Student: The target is bis(5'-adenosyl)-triphosphatase from asterids: MEATSYMFGPYKIDKKEVFYSTDFSYALVNLRPLLPVHVLVCPRREVQRFAELTTDETSDLWITAQKVGKQLESYHKASSLTFTIQDGPQAGQTVPHVHIHIIPRKSGDFEKNDEIYDALDVKEKEMKQSLDLDKERKDRSIEEMAEEADEYRKLF
The starting antibody Fv, numbered sequentially along each chain, is: VH: QVQLVQSGAEVKKPGASVKVSCKASGYNFRRYHLHWVRQAPGQGLEWMGETLALVNYITYNEKFKGKATMTRDTSTSTAYMELSSLRSEDTAVYYCTIFYTVGEPEYYWGQGTLVTVSS VL: DIVMTQTPLSLSVTPGQPASISCRSSQSLLNAVGDNMLEWYLQKPGQSPKLLIYKASNRYSGVPDRFSGSGSGTGFTLKISRVEAEDVGVYYCFQNVHGTSTFGGGTKLEIK

A model of the two together, with the target as the first chain:
Amino acid sequence: MEATSYMFGPYKIDKKEVFYSTDFSYALVNLRPLLPVHVLVCPRREVQRFAELTTDETSDLWITAQKVGKQLESYHKASSLTFTIQDGPQAGQTVPHVHIHIIPRKSGDFEKNDEIYDALDVKEKEMKQSLDLDKERKDRSIEEMAEEADEYRKLF
Amino acid sequence: QVQLVQSGAEVKKPGASVKVSCKASGYNFRRYHLHWVRQAPGQGLEWMGETLALVNYITYNEKFKGKATMTRDTSTSTAYMELSSLRSEDTAVYYCTIFYTVGEPEYYWGQGTLVTVSS
Amino acid sequence: DIVMTQTPLSLSVTPGQPASISCRSSQSLLNAVGDNMLEWYLQKPGQSPKLLIYKASNRYSGVPDRFSGSGSGTGFTLKISRVEAEDVGVYYCFQNVHGTSTFGGGTKLEIK
Repeated sequence: MEATSYMFGPYKIDKKEVFYSTDFSYALVNLRPLLPVHVLVCPRREVQRFAELTTDETSDLWITAQKVGKQLESYHKASSLTFTIQDGPQAGQTVPHVHIHIIPRKSGDFEKNDEIYDALDVKEKEMKQSLDLDKERKDRSIEEMAEEADEYRKLF
Repeated sequence: QVQLVQSGAEVKKPGASVKVSCKASGYNFRRYHLHWVRQAPGQGLEWMGETLALVNYITYNEKFKGKATMTRDTSTSTAYMELSSLRSEDTAVYYCTIFYTVGEPEYYWGQGTLVTVSS
Repeated sequence: DIVMTQTPLSLSVTPGQPASISCRSSQSLLNAVGDNMLEWYLQKPGQSPKLLIYKASNRYSGVPDRFSGSGSGTGFTLKISRVEAEDVGVYYCFQNVHGTSTFGGGTKLEIK
């Protein structure tokens, strides 16, 4: 089952940015990555809060995140993974759609390990701002994201 | 087929800098992981650092942090490695090498660049 | 950093006889997808290194089938079933599992 486009909250995501999908979930390259290697896994259905997912959606989402994380950890020669959901506005969710951040981690990427969470809050705001601003500028961003997605697609 | 062509041999005095180039012919080398490796006369291979494919992330061998600077220009498919504050023990052949291991493996090595540091 | 220890340091072999080179790592070379990120290189005199084996046991394109690699985790072996004169040079193992990468110290192969 192949979609011509994917939704991320109210925003339409070009399928060229998506590198893996299932009947319930999809994985995409990040418009505003926190580290050079930062991807997202989302349910296909527009669901704002994690608790609103069905059992099948929840299971598929995390199995997809596991598969994606494993491949990207090895591809980018990382040694650890950060998986995180900012569920709800007070947790830092800026786009009203469940999304798992998957970030391959390397020694020394942050001076203090907890700094990643402050940085994620910043990147969530930047991601929303980028999605709101200008679809024409997205053409150059889309080409780089599409190339990255093309390479990740080969891992599956 | 990809070829890596490195810049020519250099002779430098101690304290100077050198910038070695590595150009990939006919191909966008963003898809390759790129390493720099050196070999002093009569010695083994020494890994200096890596630039990851697709992303602008560089990992240095700790020995070369602050000594080596790795950069790339994707518009010209050229990678650079600059060594500063040269000493006689920096005399070596410097290699660039690229890898692509997704699906069919592709490995390519440059011909090497001799850098000689002498007073 | 992962320390790579090769043995022997040098090896003298009669043509047609087998040879075996060992490489031991201070940490496992298995990555998240279960691949052993260990490579074997041959550097012939005056040449750039050439890849023989990748992911511990896969022969690179164009490498004769007399070369084979084996091992997992921390112990690895390169075998040459029948040494030929063209096999002379220095053999290196190389780990590229994550973070920084490391060459072994090398094994010089000579013909008796």

Tutor: All structures and effects here come from computational prediction, and none is confirmed by experiment.

Student: What happens in the first round, with VH Asn56Glu and Tyr100Ser?

Tutor: The ranking is essentially unchanged, so the start remains the running best. VH Asn56 only grazes target Pro36, and glutamate finds no partner. In CDR-H3, serine gives up Tyr100's hydrogen bonds to target Glu151 and Lys154. The contacts don't explain why that costs nothing overall.

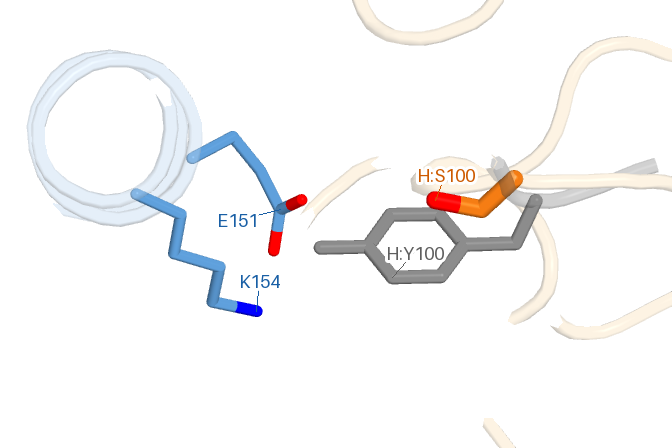
VH Tyr100Ser beside target Glu151 and Lys154, with the old side chain gray, the new one orange and target residues blue. The close-ups each come from a single predicted structure, whose polar contacts are dashed; the discussion ignores those that don't recur across predictions.

Student: What about VH Leu34Met and Phe99Tyr?

Tutor: That is a predicted gain, and both swaps carry forward. Neither residue at VH 34 holds a target contact, while Tyr99 just reaches target Lys77, which phenylalanine does not. Elsewhere, VH Arg31 gains a salt bridge to target Glu147, and VH His33 loses its hydrogen bond to the target Tyr75 backbone. The benefit may be indirect, and neither swap can claim it alone.

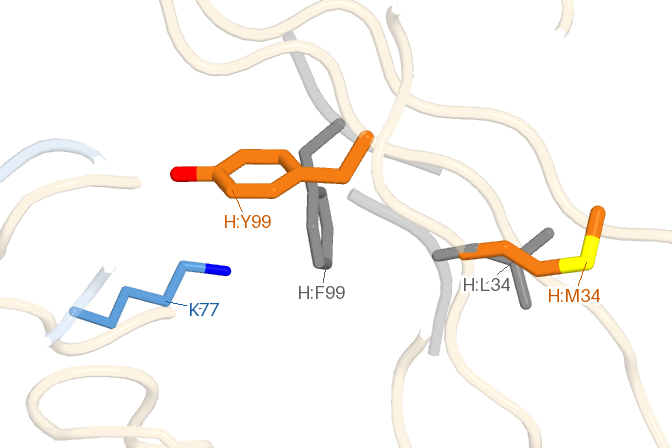
VH Phe99Tyr and Leu34Met, with target Lys77.

Student: And VH His33Arg with Tyr57Ser?

Tutor: This pair ranks higher and joins the running best. In CDR-H1, histidine only brushes target Tyr75 and Lys77, whereas the longer arginine hydrogen-bonds to the Tyr75 backbone and lies against Lys77. Nearby VH Glu50, salt-bridged to that lysine, may offset the like charges. In CDR-H2, serine surrenders most of Tyr57's contact with target Pro36 and Lys106. Arginine seems the likelier contributor, though the swaps come together.

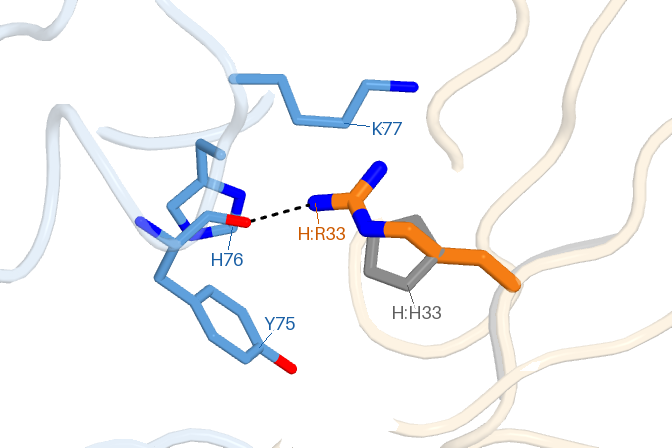
VH His33Arg, with target Tyr75, His76 and Lys77.

Student: How do VH Leu52His and Tyr100Asn fare?

Tutor: They rank lower. Histidine meets target Tyr75 more fully than leucine does, but the short asparagine loses the hydrogen bonds to target Glu151 and Lys154. VH Arg31's salt bridge to target Glu147 also goes. Since serine at VH 100 was tolerated in an earlier pairing, asparagine cannot simply take the blame.

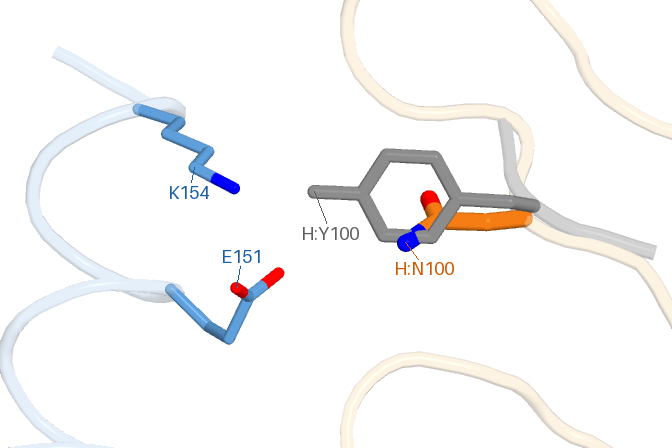
VH Tyr100Asn, with target Glu151 and Lys154.

Student: What do VH Asn28Ser and VL Gly99Ala do?

Tutor: The predicted effect is neutral, and neither is kept. Serine drops a faint contact with target Glu147. In CDR-L3, alanine retains glycine's hydrogen bond to target Lys77, which joins two backbones and needs no side chain, and adds contact with target Lys106.

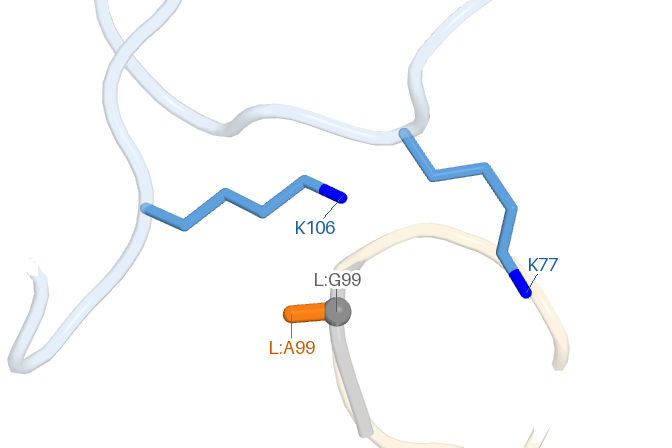
VL Gly99Ala, with target Lys77 and Lys106.

Student: Suppose we take VH Leu52Phe and Tyr100Phe?

Tutor: The result is a predicted loss. Phe52 rests against target Tyr75, but Phe100 lacks the hydroxyl for hydrogen bonding to target Glu151 and Lys154 and makes no lasting contact. The hydrogen bond that VH Tyr99 forms with target Lys77 in the running best disappears too.

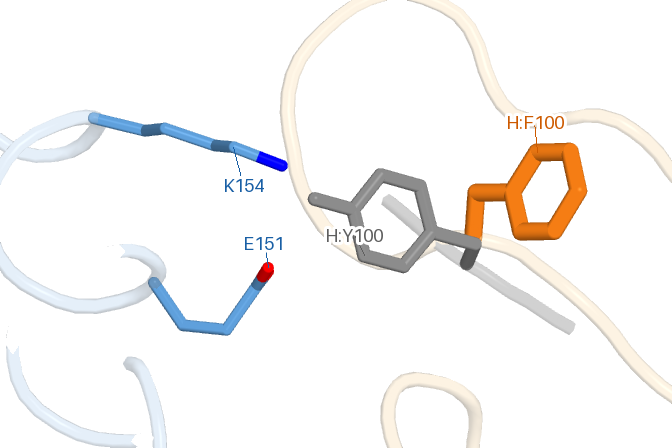
VH Tyr100Phe, with target Glu151 and Lys154.

Student: What comes of VH Leu52Val with Val102Pro?

Tutor: The predicted effect is negative. The smaller Val52 loses leucine's light touch on target Tyr75 and His76. In CDR-H3, Val102 nestles against target Tyr75, Lys154 and Leu155, while proline only skims Tyr75 and Leu155. Thinner hydrophobic contact is a plausible cause, though VH Arg31 also loses two salt bridges.

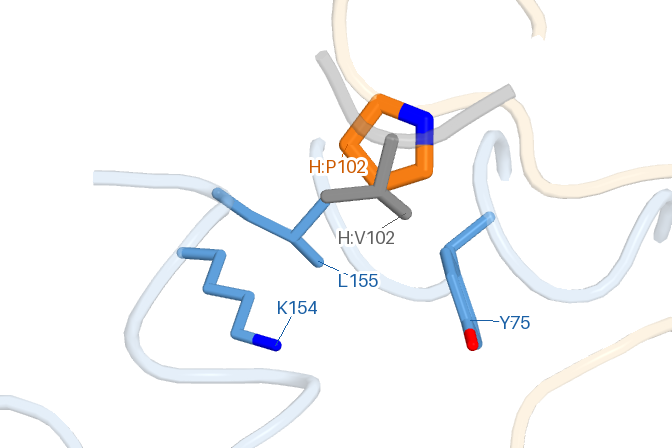
VH Val102Pro, with target Tyr75, Lys154 and Leu155.

Student: And VH Arg33Leu with Tyr100Phe?

Tutor: That design ranks lower. Leucine's side chain cannot donate a hydrogen bond to the target Tyr75 backbone, and it leaves Lys77 as well. Phenylalanine keeps only a trace of contact with target Glu151. Both swaps remove polar anchors, so either could be responsible.

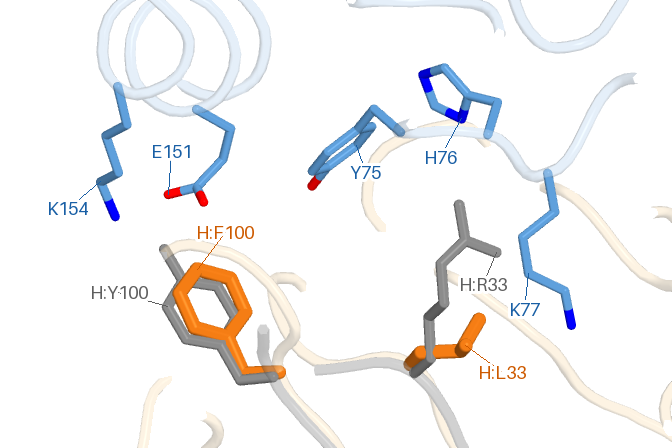
VH Arg33Leu and Tyr100Phe, with target Tyr75, His76, Lys77, Glu151 and Lys154.

Student: Where do VH Tyr100Trp and VL Val97Ile land?

Tutor: Lower than the running best. Tryptophan is bulkier, yet it merely grazes target Glu151 and Lys154, without tyrosine's hydrogen bonds. VL Ile97 is as marginal at target Lys77 as valine. That lysine also trades its hydrogen bond with VH Tyr99 for one with VL Ser101.

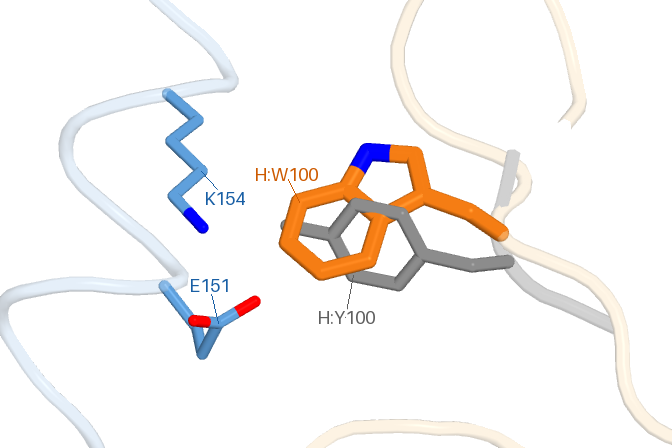
VH Tyr100Trp, with target Glu151 and Lys154.

Student: What about VH Arg31Lys and Arg33Asn?

Tutor: Together they give a predicted loss. Arg31 forms salt bridges with Glu147, Asp150 and Glu151 on a target helix. Lysine keeps the charge but none of the bridges, and still sits near the like-charged target Lys154. Arginine's broad guanidinium group probably spans those acids better. Asn33, meanwhile, loses hold of target Tyr75 and Lys77.

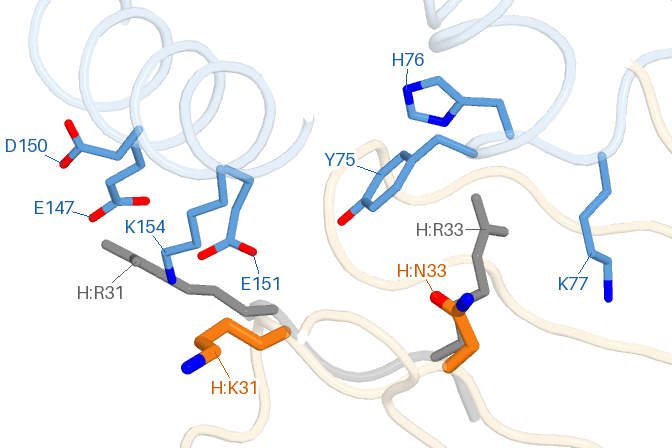
VH Arg31Lys and Arg33Asn, with target Tyr75, Lys77, Glu147, Asp150, Glu151 and Lys154.

Student: How does VH Arg33Pro with Ser57Ala turn out?

Tutor: It ranks far lower. Ala57 settles against target Pro36, which serine only brushes, but Pro33 loses arginine's contacts with target Tyr75 and Lys77. Proline has no hydrogen-bond donor and constrains the backbone, so it may disturb CDR-H1. Consistent with that, neighbouring VH Arg30 and Arg31 both lose interactions with target Glu147.

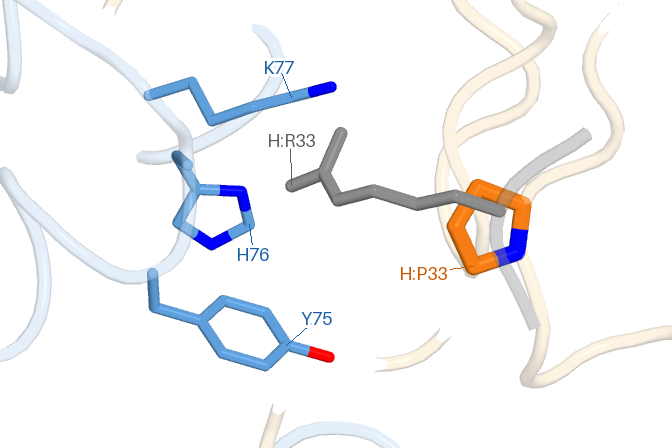
VH Arg33Pro, with target Tyr75, His76 and Lys77.

Student: And VH Arg33His with VL Gly99Ala?

Tutor: The predicted effect is negative. Both positions keep their hydrogen bonds to the target backbone, but histidine loses arginine's close contact with target Lys77. VL Ala99 was tolerated in an earlier pair, which suggests that histidine is the cause and that arginine offers more than one hydrogen bond.

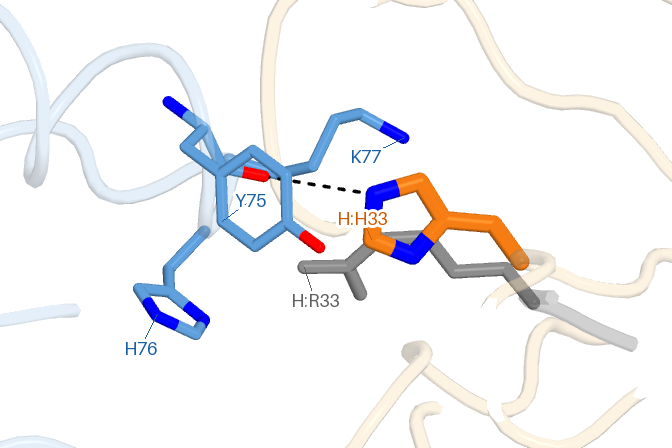
VH Arg33His, with target Tyr75, His76 and Lys77.

Student: What is the effect of VH Val55Glu and VL Asn31Ser?

Tutor: A predicted loss. In CDR-H2, Val55 lies against target Pro36, His76 and Glu148. Glutamate gains a hydrogen bond to His76 and contact with Val37, but leaves Pro36 and Glu148, perhaps repelled by the latter's charge. In CDR-L1, the shorter serine loses Asn31's hydrogen bond to target Ser74, which may also matter.

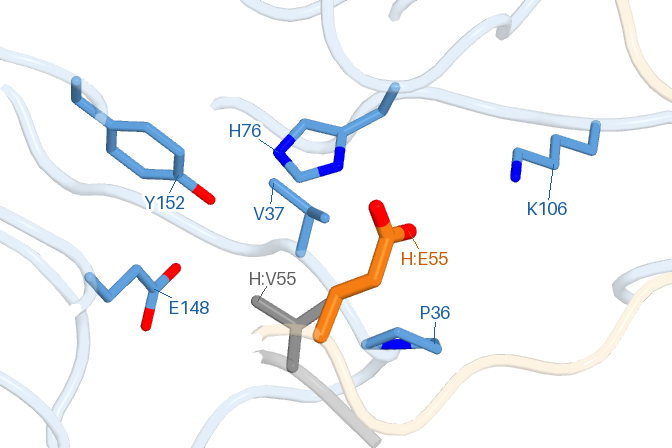
VH Val55Glu, with target Pro36, Val37, His76, Lys106, Glu148 and Tyr152.

Student: What about VH Leu52Phe with Ser57Ile?

Tutor: The ranking holds about level, so neither is kept. Phenylalanine and isoleucine turn glancing contacts into closer ones with target Tyr75 and Pro36, respectively. However, VH Arg31 loses all its salt bridges, which may cancel the benefit.

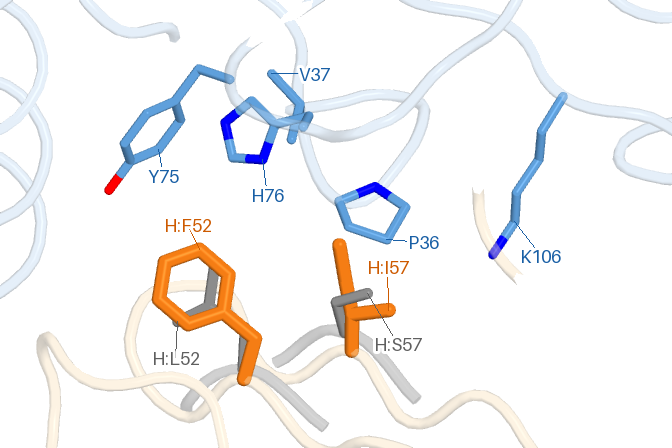
VH Ser57Ile and Leu52Phe, with target Pro36, Val37, Tyr75, His76 and Lys106.

Student: Which design is best overall?

Tutor: The one carrying VH His33Arg, Leu34Met, Tyr57Ser and Phe99Tyr. It ranks higher than the start, with a moderately confident predicted interface.
Its sequence is: VH: QVQLVQSGAEVKKPGASVKVSCKASGYNFRRYRMHWVRQAPGQGLEWMGETLALVNSITYNEKFKGKATMTRDTSTSTAYMELSSLRSEDTAVYYCTIYYTVGEPEYYWGQGTLVTVSS VL: DIVMTQTPLSLSVTPGQPASISCRSSQSLLNAVGDNMLEWYLQKPGQSPKLLIYKASNRYSGVPDRFSGSGSGTGFTLKISRVEAEDVGVYYCFQNVHGTSTFGGGTKLEIK

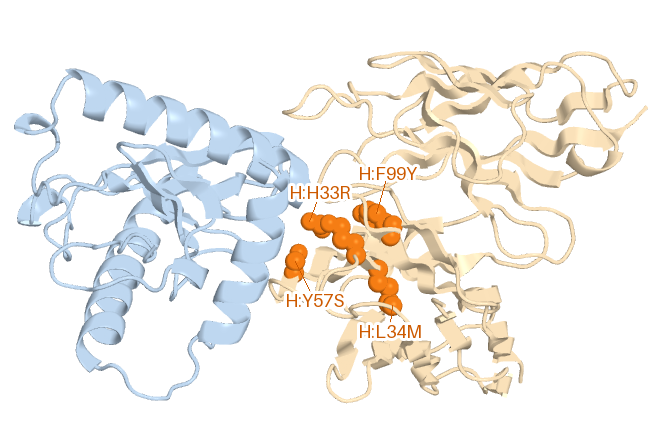
The final complex, with the target pale blue, the binder pale orange and side chains that differ from the start as orange spheres.

Student: So what does this target want from a binder?

Tutor: The predictions favor polar partners around target Lys77: a salt bridge from VH Glu50, hydrogen bonds from VH Tyr99, VL Asn96 and the VL Gly99 backbone, and VH Arg33 alongside, reaching the Tyr75 backbone. The target's acidic helix suits arginines at VH 30 and 31. Compact hydrophobic residues fit at VH 55 and 102, and VL Asn31 supplies a hydrogen bond to target Ser74.

Tyrosine is the safest choice at VH 100, although one serine design holds level. Extra bulk at VH 52 and 57 brings no predicted gain. Since every swap is paired, the warnings are tentative, but the predictions argue against lysine at VH 31, glutamate at VH 55, proline at VH 102 and replacing VH Arg33, above all with proline.